# Editing a minibinder against RimP

The target was ribosome maturation factor RimP from a Flavobacteriaceae bacterium.

Target sequence: MLRNIIEIELANCLKNREDLFLIDLDIALDNSIKIIIDGDRGVSVDDCMYVSRSIKHSIDRDEYDFSLEVSSSGALTPLSSIRQYMKNIGRILFVRTTNDINYEAKLIDADSNQISLFWKQREKKPIGKGKITVEKKIDLLYKDIIEAKVKIKH

Starting minibinder: DLEAARAAFRADPERFVEEFIDGADVPVALRLGDDMVLVARRLPDGTVVVQRVQGDNVSVYQFQSRDLASALERARRVLLEEADRRLQ

Here is the predicted structure of the unmutated complex.
């Protein structure tokens, strides 16, 4: 089966390149294959070509017509892997949660279960007039995150 | 010339893409918009390869078919979809 061939070869390719990891694999009914990868230090054209050639060579051309896309995960794409969160520690994220709360906050930590966000907020003093800056922190489980995106630097 | 290429693409997108891919005995590059580059070429085995680079976004497409016309048709569709998004 085409899917099984691709999954085996992807595992082999990525075993040889531990800095690269799979984000998504989609195989349509017309044999359109879409592979999205990311990397701890980013993804180059040569990286995509490496994976693409390996997959192409594993497929019998006499048996299958196919199209193959190997793409990097873009900066505007929502984060979906723990390794993507980890490489973005120190960045500002836009995070929407399952209870529909939105955060714009610095990602200060990420582990296998959760992320930690930090921001500063102006609040009224408990006593007296004026406002103070309060530091805020929250830990969010990955299951409680609907979408997280990196704020693009200018 | 990029302005001539953009004008030709706007006039007849399907014809332009067809000629761009079909003429690629060596790698041929086309710059679209501010930051997108497409590089297309044909491999000796008849595979059509398209590389798209846009900032941090990189894609490599390979189109393999039992005949070259089918591979070119798939490549043309991808190129038209990418270029259409850029020219809107």
């Amino acid at each position: 089966m085409l899917r099984n061939i691709i999954e085996i070869e992807l595992a082999n390719c990525l075993k040889n390149r531990e800095d690269l990891f799979l984000i998504d694999l989609d195989i349509a009914l017309d044999n359109s294959i879409k592979i999205i990868i990311d990397g701890d230090r980013g993804v180059s054209v040569d990286d995509c070509m490496y994976v693409s050639r390996s997959i192409k060579h594993s497929i019998d051309r006499d048996e299958y017509d196919f199209s193959l896309e190997v793409s990097s995960s873009g900066a505007l794409t929502p984060l979906s892997s723990i390794r993507q969160y980890m490489k973005n520690i120190g960045r500002i994220l836009f995070v929407r949660t399952t209870n529909d709360i939105n955060y714009e906050a610095k990602l200060i930590d990420a582990d296998s279960n959760q992320i930690s966000l930090f921001w500063k907020q102006r609040e009224k003093k408990p006593i007296g007039k004026g406002k103070i800056t309060v530091e805020k922190k929250i830990d969010l489980l990955y299951k409680d995150i609907i979408e997280a995106k990196v704020k693009i630097k200018h | 010339d990029l302005e001539a290429a953009r004008a030709a693409f706007r006039a007849d997108p399907e014809r332009f893409v067809e000629e761009f891919i079909d003429g690629a005995d060596v790698p041929v590059a086309l710059r679209l918009g501010d930051d997108m580059v497409l590089v297309a070429r044909r491999l000796p085995d008849g595979t059509v390869v398209v590389q798209r680079v846009q900032g941090d976004n990189v894609s490599v497409y390979q189109f393999q078919s039992r005949d070259l016309a089918s591979a070119l048709e798939r490549a043309r569709r991808v190129l038209l979809e990418e270029a259409d998004r850029r020219l809107q």

All structures and binding effects described here were predicted by computer, and none is an experimental finding.

## Q62R

In the starting design, the first reference, Gln62 on the binder's fourth strand hydrogen-bonded to the target's Ser52, lay against Lys56 and paired its backbone with Leu68. With arginine there, computed binding went down sharply. The mutant could not be placed reliably, perhaps because the edit brought a positive charge close to the target's Arg53 and Lys56.

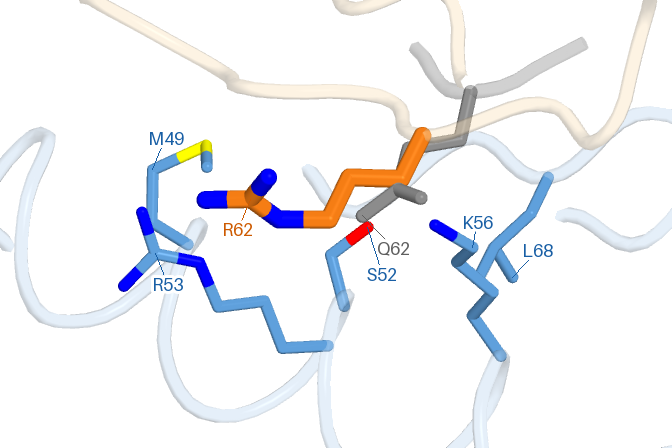
Q62R overlaid on the reference pose, with the old side chain in gray, the new one in orange and target Met49, Ser52, Arg53, Lys56 and Leu68 in blue. Here and below, any dashes link polar atoms that lie close in one sampled model; the text counts only contacts that most of the models share.

## S65D

Ser65, in a binder loop, formed a hydrogen bond with the target's Asp65. Substituting aspartate gave a large predicted loss and left the binding mode uncertain. The edit removed a small hydrogen-bond donor, and repulsion between the two carboxylates may have added to the cost.

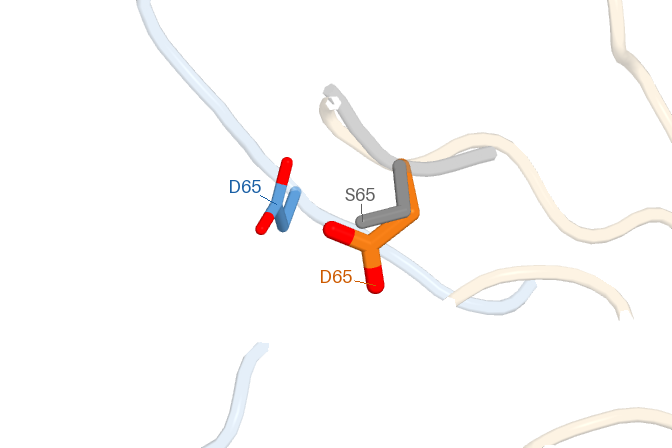
S65D overlaid on the reference pose beside target Asp65.

## S70R

Ser70, on the binder's third helix, had no lasting contact with the target. The arginine mutant outperformed the reference in silico. Its longer side chain formed a salt bridge with target Asp65, the likely source of the gain. S70R was carried forward.

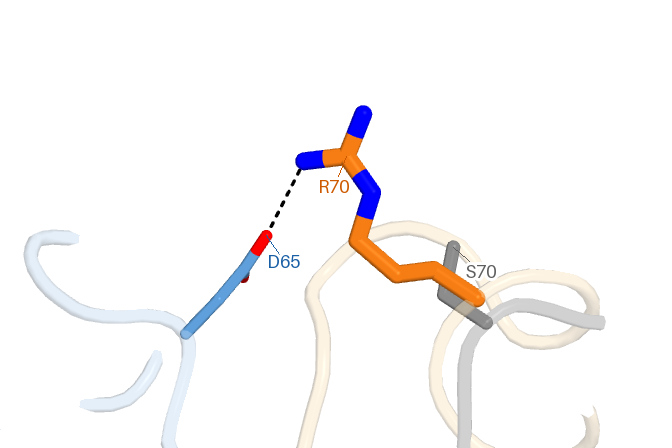
S70R with target Asp65.

## S65R

The binder's Ser65 both rested against and hydrogen-bonded to target Asp65. Arginine at this position was predicted to diminish binding greatly, and no dependable complex emerged. Since both charges had now fared badly, the site probably needed serine's small size and short hydrogen bond more than any charge.

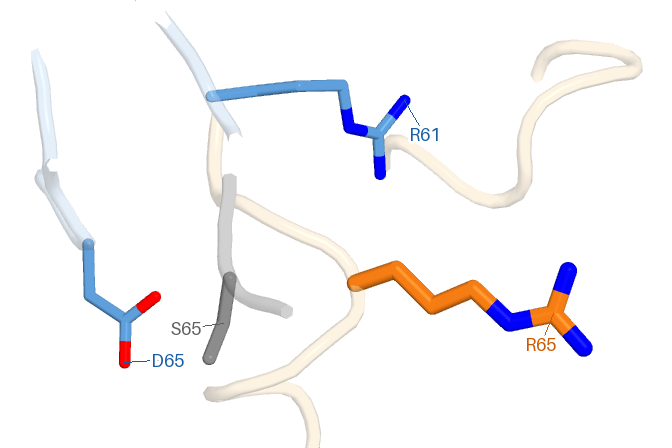
S65R superimposed on the reference pose near target Arg61 and Asp65.

## N57Q/Q64E/S65K

On the binder's fourth strand, Asn57 grazed target Ser72, Gly74 and Ala75, while Gln64 lay against Arg61 and Phe66 and paired with the Phe66 backbone. Binder Ser65 touched target Asp65. Changing them to glutamine, glutamate and lysine reduced predicted binding severely. The model found no convincing arrangement. S65K was a suspect, given the earlier results at that position, but its effect was not isolated.

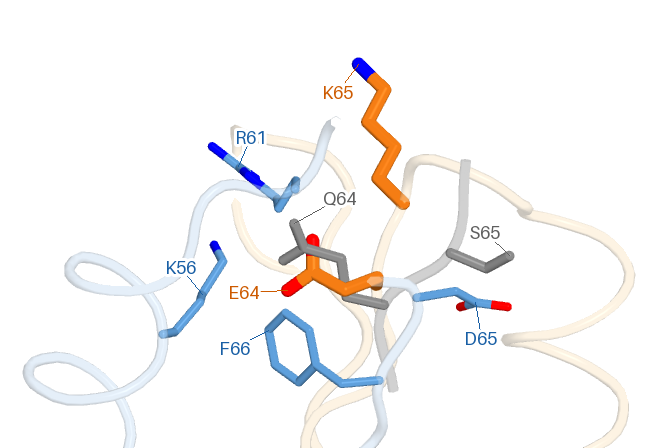
Q64E and S65K with target Lys56, Arg61, Asp65 and Phe66.

## L43K/V60M/Y61A

Leu43, on the binder's second strand, only brushed target Lys56. On the fourth strand, Val60 contacted target Cys48 and Met49 and paired with the Val70 backbone, and Tyr61 leaned on Glu69. The triple mutant underperformed badly in silico.

Binder Met60 and Ala61 kept the same partners, but Lys43 put a like charge near target Lys56. The binder's Thr47 no longer rested on that lysine, and a new salt bridge from binder Arg52 to target Glu69 evidently did not compensate. Repulsion, crowding at position 60 or removal of the ring could each have contributed.

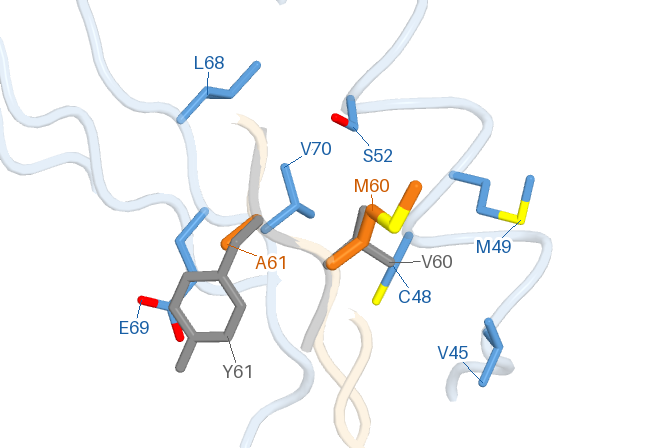
V60M and Y61A among target Val45, Cys48, Met49, Ser52, Leu68, Glu69 and Val70.

## Y61F

This edit removed only the hydroxyl from binder Tyr61, which lay against target Glu69. Computed binding went down. The ring still touched Glu69, but farther along the binder, Arg66 lost its salt bridge and backbone hydrogen bond to target Asp65, while a few contacts appeared elsewhere. A polar tip may suit the acidic neighbor, although the local contacts did not explain the loss.

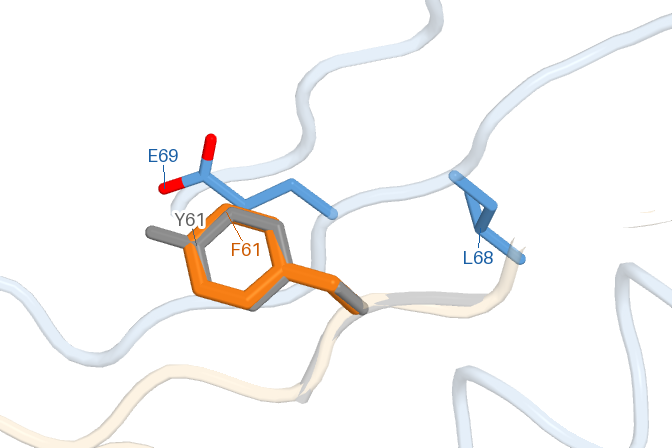
Y61F beside target Leu68 and Glu69.

## R70M

The binder's Arg70, salt-bridged to target Asp65, was exchanged for methionine, which is long but uncharged. A large predicted loss followed. Met70 found no stable partner, and binder Ser65 no longer rested against Asp65. Together with the original serine, this suggested that arginine's value lay in its charge, and that length alone was not enough.

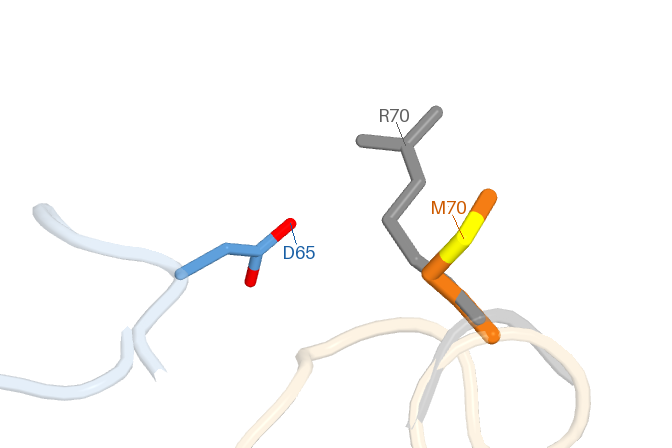
R70M with target Asp65.

## Q64V

Binder Gln64 touched target Arg61 and Phe66 and made backbone hydrogen bonds with the latter. Valine was predicted to boost binding. It preserved those contacts and also met target Lys56. Binder Thr47 and Ser65 gained hydrogen bonds to target Arg61, although binder Arg66 lost its salt bridge.

Valine favors strand conformations, and it probably fitted well between the aromatic ring and the nonpolar stems of the two basic residues. This mutant, carrying S70R/Q64V, became the reference.

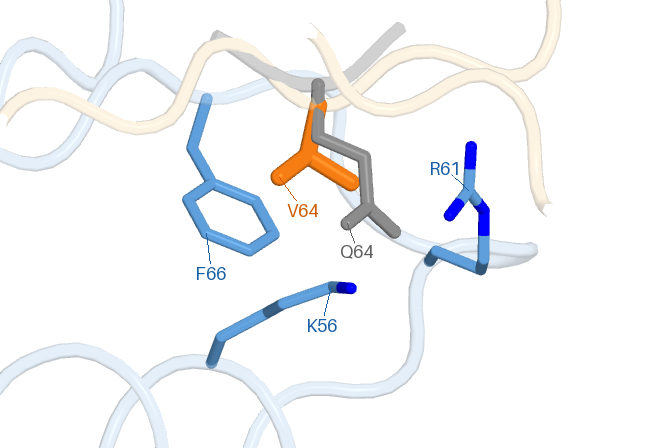
Q64V with target Lys56, Arg61 and Phe66.

## L43M/V58Q/S65R

Binder Leu43 skimmed target Lys56, and Ser65 hydrogen-bonded to Asp65 and Arg61. Val58, on the binder's fourth strand, sat against target Val45 and Cys48 and paired its backbone with Ser72. With methionine at 43, glutamine at 58 and arginine at 65, predicted binding was greatly reduced. No trustworthy pose remained. S65R had been very costly alone, so little could be learned about the other two edits.

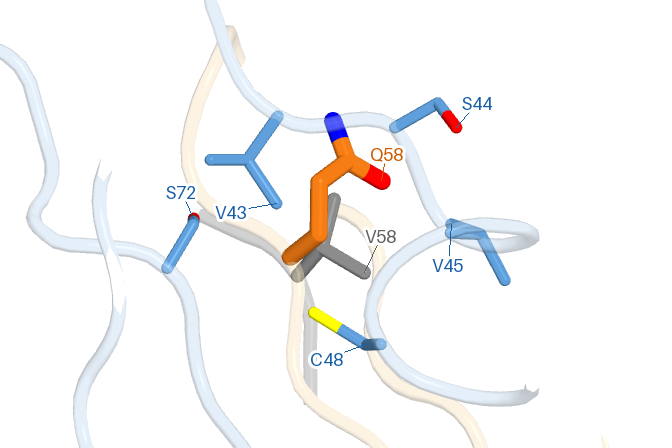
V58Q with target Val43, Ser44, Val45, Cys48 and Ser72.

## V58P

Here proline alone replaced binder Val58, the residue touching target Val45, Cys48 and Ser72. Computed binding went down steeply. Pro58 lay against Ser44, Val45 and Ser72 but missed Cys48. The model retained backbone bonding to Ser72, yet proline has no amide hydrogen and restricts the backbone, so it probably suited the paired strand poorly.

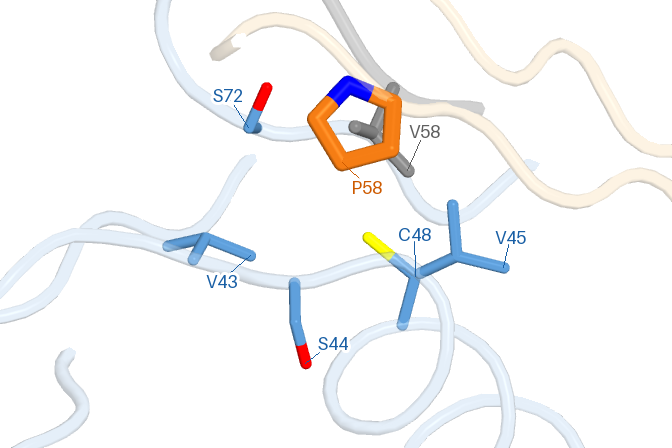
V58P with target Val43, Ser44, Val45, Cys48 and Ser72.

## V58A

Shortening binder Val58 to alanine trimmed the side chain that lay on target Val45 and Cys48. The mutant underperformed in silico, though less severely than the proline version. Ala58 kept Val45 and the Ser72 pairing but did not reach Cys48, and binder Asp56 lost its hydrogen bond to Ser72. A lone methyl group likely covered too little of this nonpolar patch.

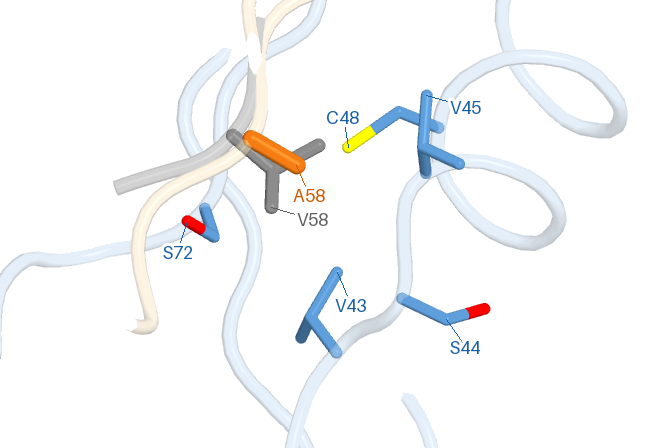
V58A with target Val43, Ser44, Val45, Cys48 and Ser72.

## Y61L

Leucine took the place of binder Tyr61, next to target Glu69. The result was a predicted loss. Leu61 still contacted Glu69, while binder Val58 shifted from target Cys48 toward Val43. As with phenylalanine, a purely nonpolar side chain seemed to serve less well than tyrosine, for reasons the contacts left unclear.

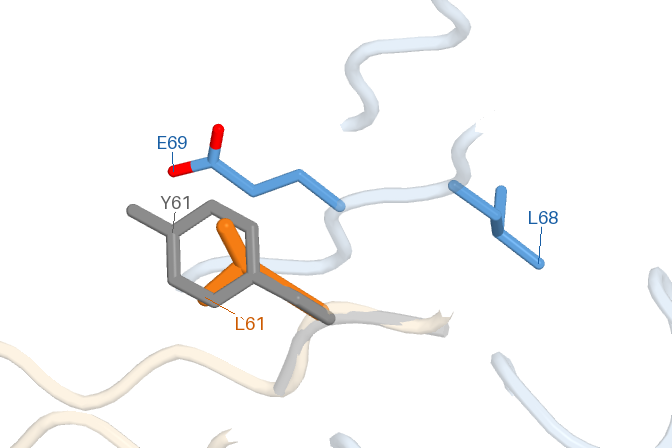
Y61L beside target Leu68 and Glu69.

## A24L/S59A/Q62F

Ala24, in a binder loop, had no persistent target contact. Binder Ser59 hydrogen-bonded to target Ser71, and Gln62 hydrogen-bonded to Ser52, touched Lys56 and paired with Leu68. With leucine, alanine and phenylalanine in their places, predicted binding was improved.

Binder Leu24 still had no partner, and Ala59 rested on target Ser71. Phe62 kept the backbone pairing and spread across Met49, Ser52, Arg53 and Lys56 on the target's helix. An uncharged ring could plausibly cover this surface without the repulsion suspected for arginine, but no edit was tested separately. All three joined the reference.

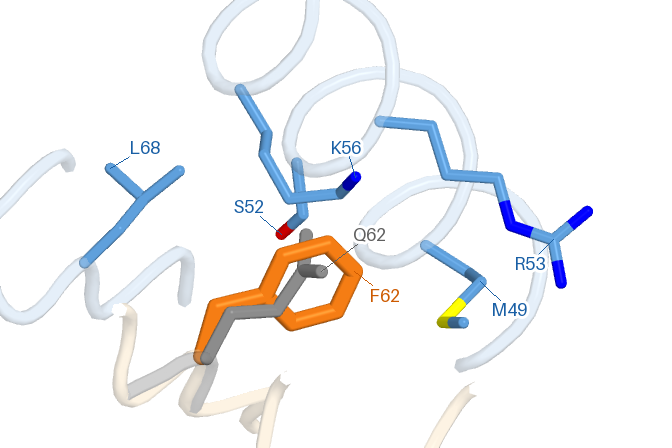
Q62F with target Met49, Ser52, Arg53, Lys56 and Leu68.

## L43D/N57Q/Y61F

Binder Leu43 made glancing contact with target Lys56, as Asn57 did with the stretch from Ser72 to Ala75, and Tyr61 lay on Glu69. Introducing aspartate, glutamine and phenylalanine left predicted binding essentially unchanged.

Binder Asp43 formed a salt bridge with target Arg53, Gln57 settled against Gly74, and Phe61 stayed on Glu69. Because Y61F had been unfavorable earlier, opposing effects may have canceled. The reference was kept.

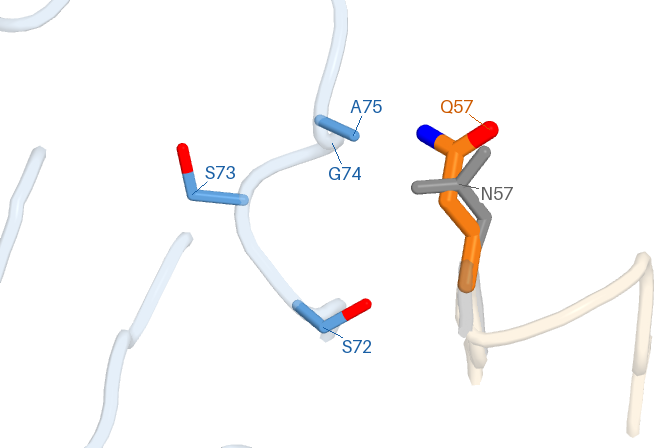
N57Q with target Ser72, Ser73, Gly74 and Ala75.

## L43D

Binder Leu43, at the fringe of target Lys56, was changed to aspartate on its own. Computed binding went up. Asp43 made no steady contact this time, so the Arg53 salt bridge could not explain the gain. A looser attraction to the positive patch around target Arg53 and Lys56 was plausible. The comparison also suggested that N57Q/Y61F had masked this benefit. L43D was retained.

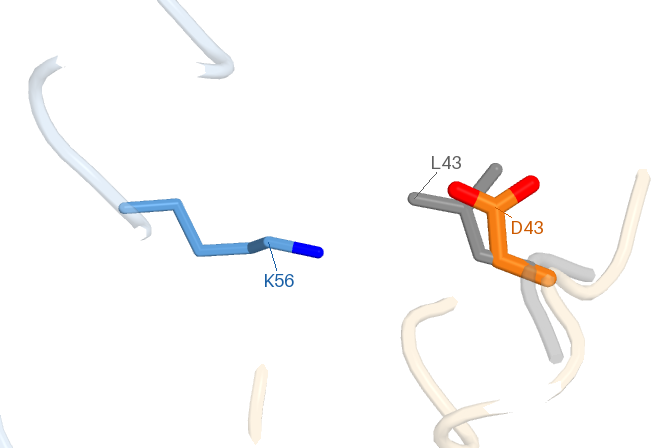
L43D with target Lys56.

## The resulting design

The best design carried A24L/L43D/S59A/Q62F/Q64V/S70R. It far outperformed the starting minibinder in silico, and its interface was modeled with confidence.

Final sequence: DLEAARAAFRADPERFVEEFIDGLDVPVALRLGDDMVLVARRDPDGTVVVQRVQGDNVAVYFFVSRDLARALERARRVLLEEADRRLQ

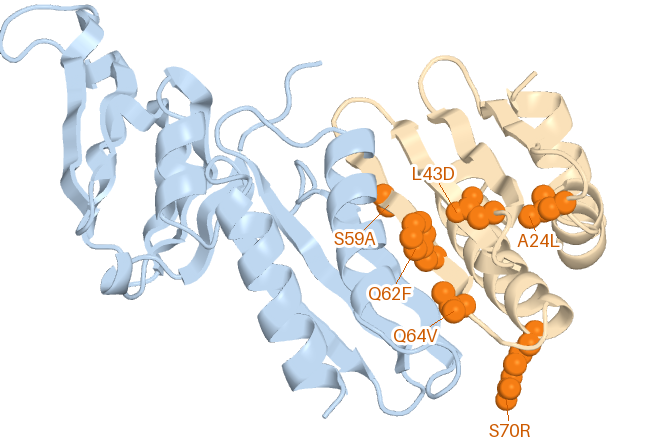
The final complex, with the target in pale blue, the binder in pale orange and side chains that differ from the start as orange spheres.

## What the predictions favor for RimP

The predictions favored a binder strand whose positions 58, 60, 62 and 64 paired with the backbone of target Ser72, Val70, Leu68 and Phe66. Their side chains were best uncharged and nonpolar: valine at 58 and 60 against the region from target Val43 to Met49, phenylalanine at 62 across the helix, and valine at 64 among Lys56, Arg61 and Phe66. Evidence at 60 and 62 was less direct, since V60M and Q62F came only with other edits.

Around that strand, the preferred binder residues were tyrosine at 61 beside target Glu69, and a small serine at 65 with arginine at 70, both engaging target Asp65. Acidic residues suited the target's basic patch, with binder Asp43 nearby and Asp45 salt-bridged to Lys56 and Arg61.

The choices to avoid on the binder, by these predictions, were proline or alanine at 58, phenylalanine or leucine at 61, arginine at 62, either charge at 65 and loss of the positive charge at 70.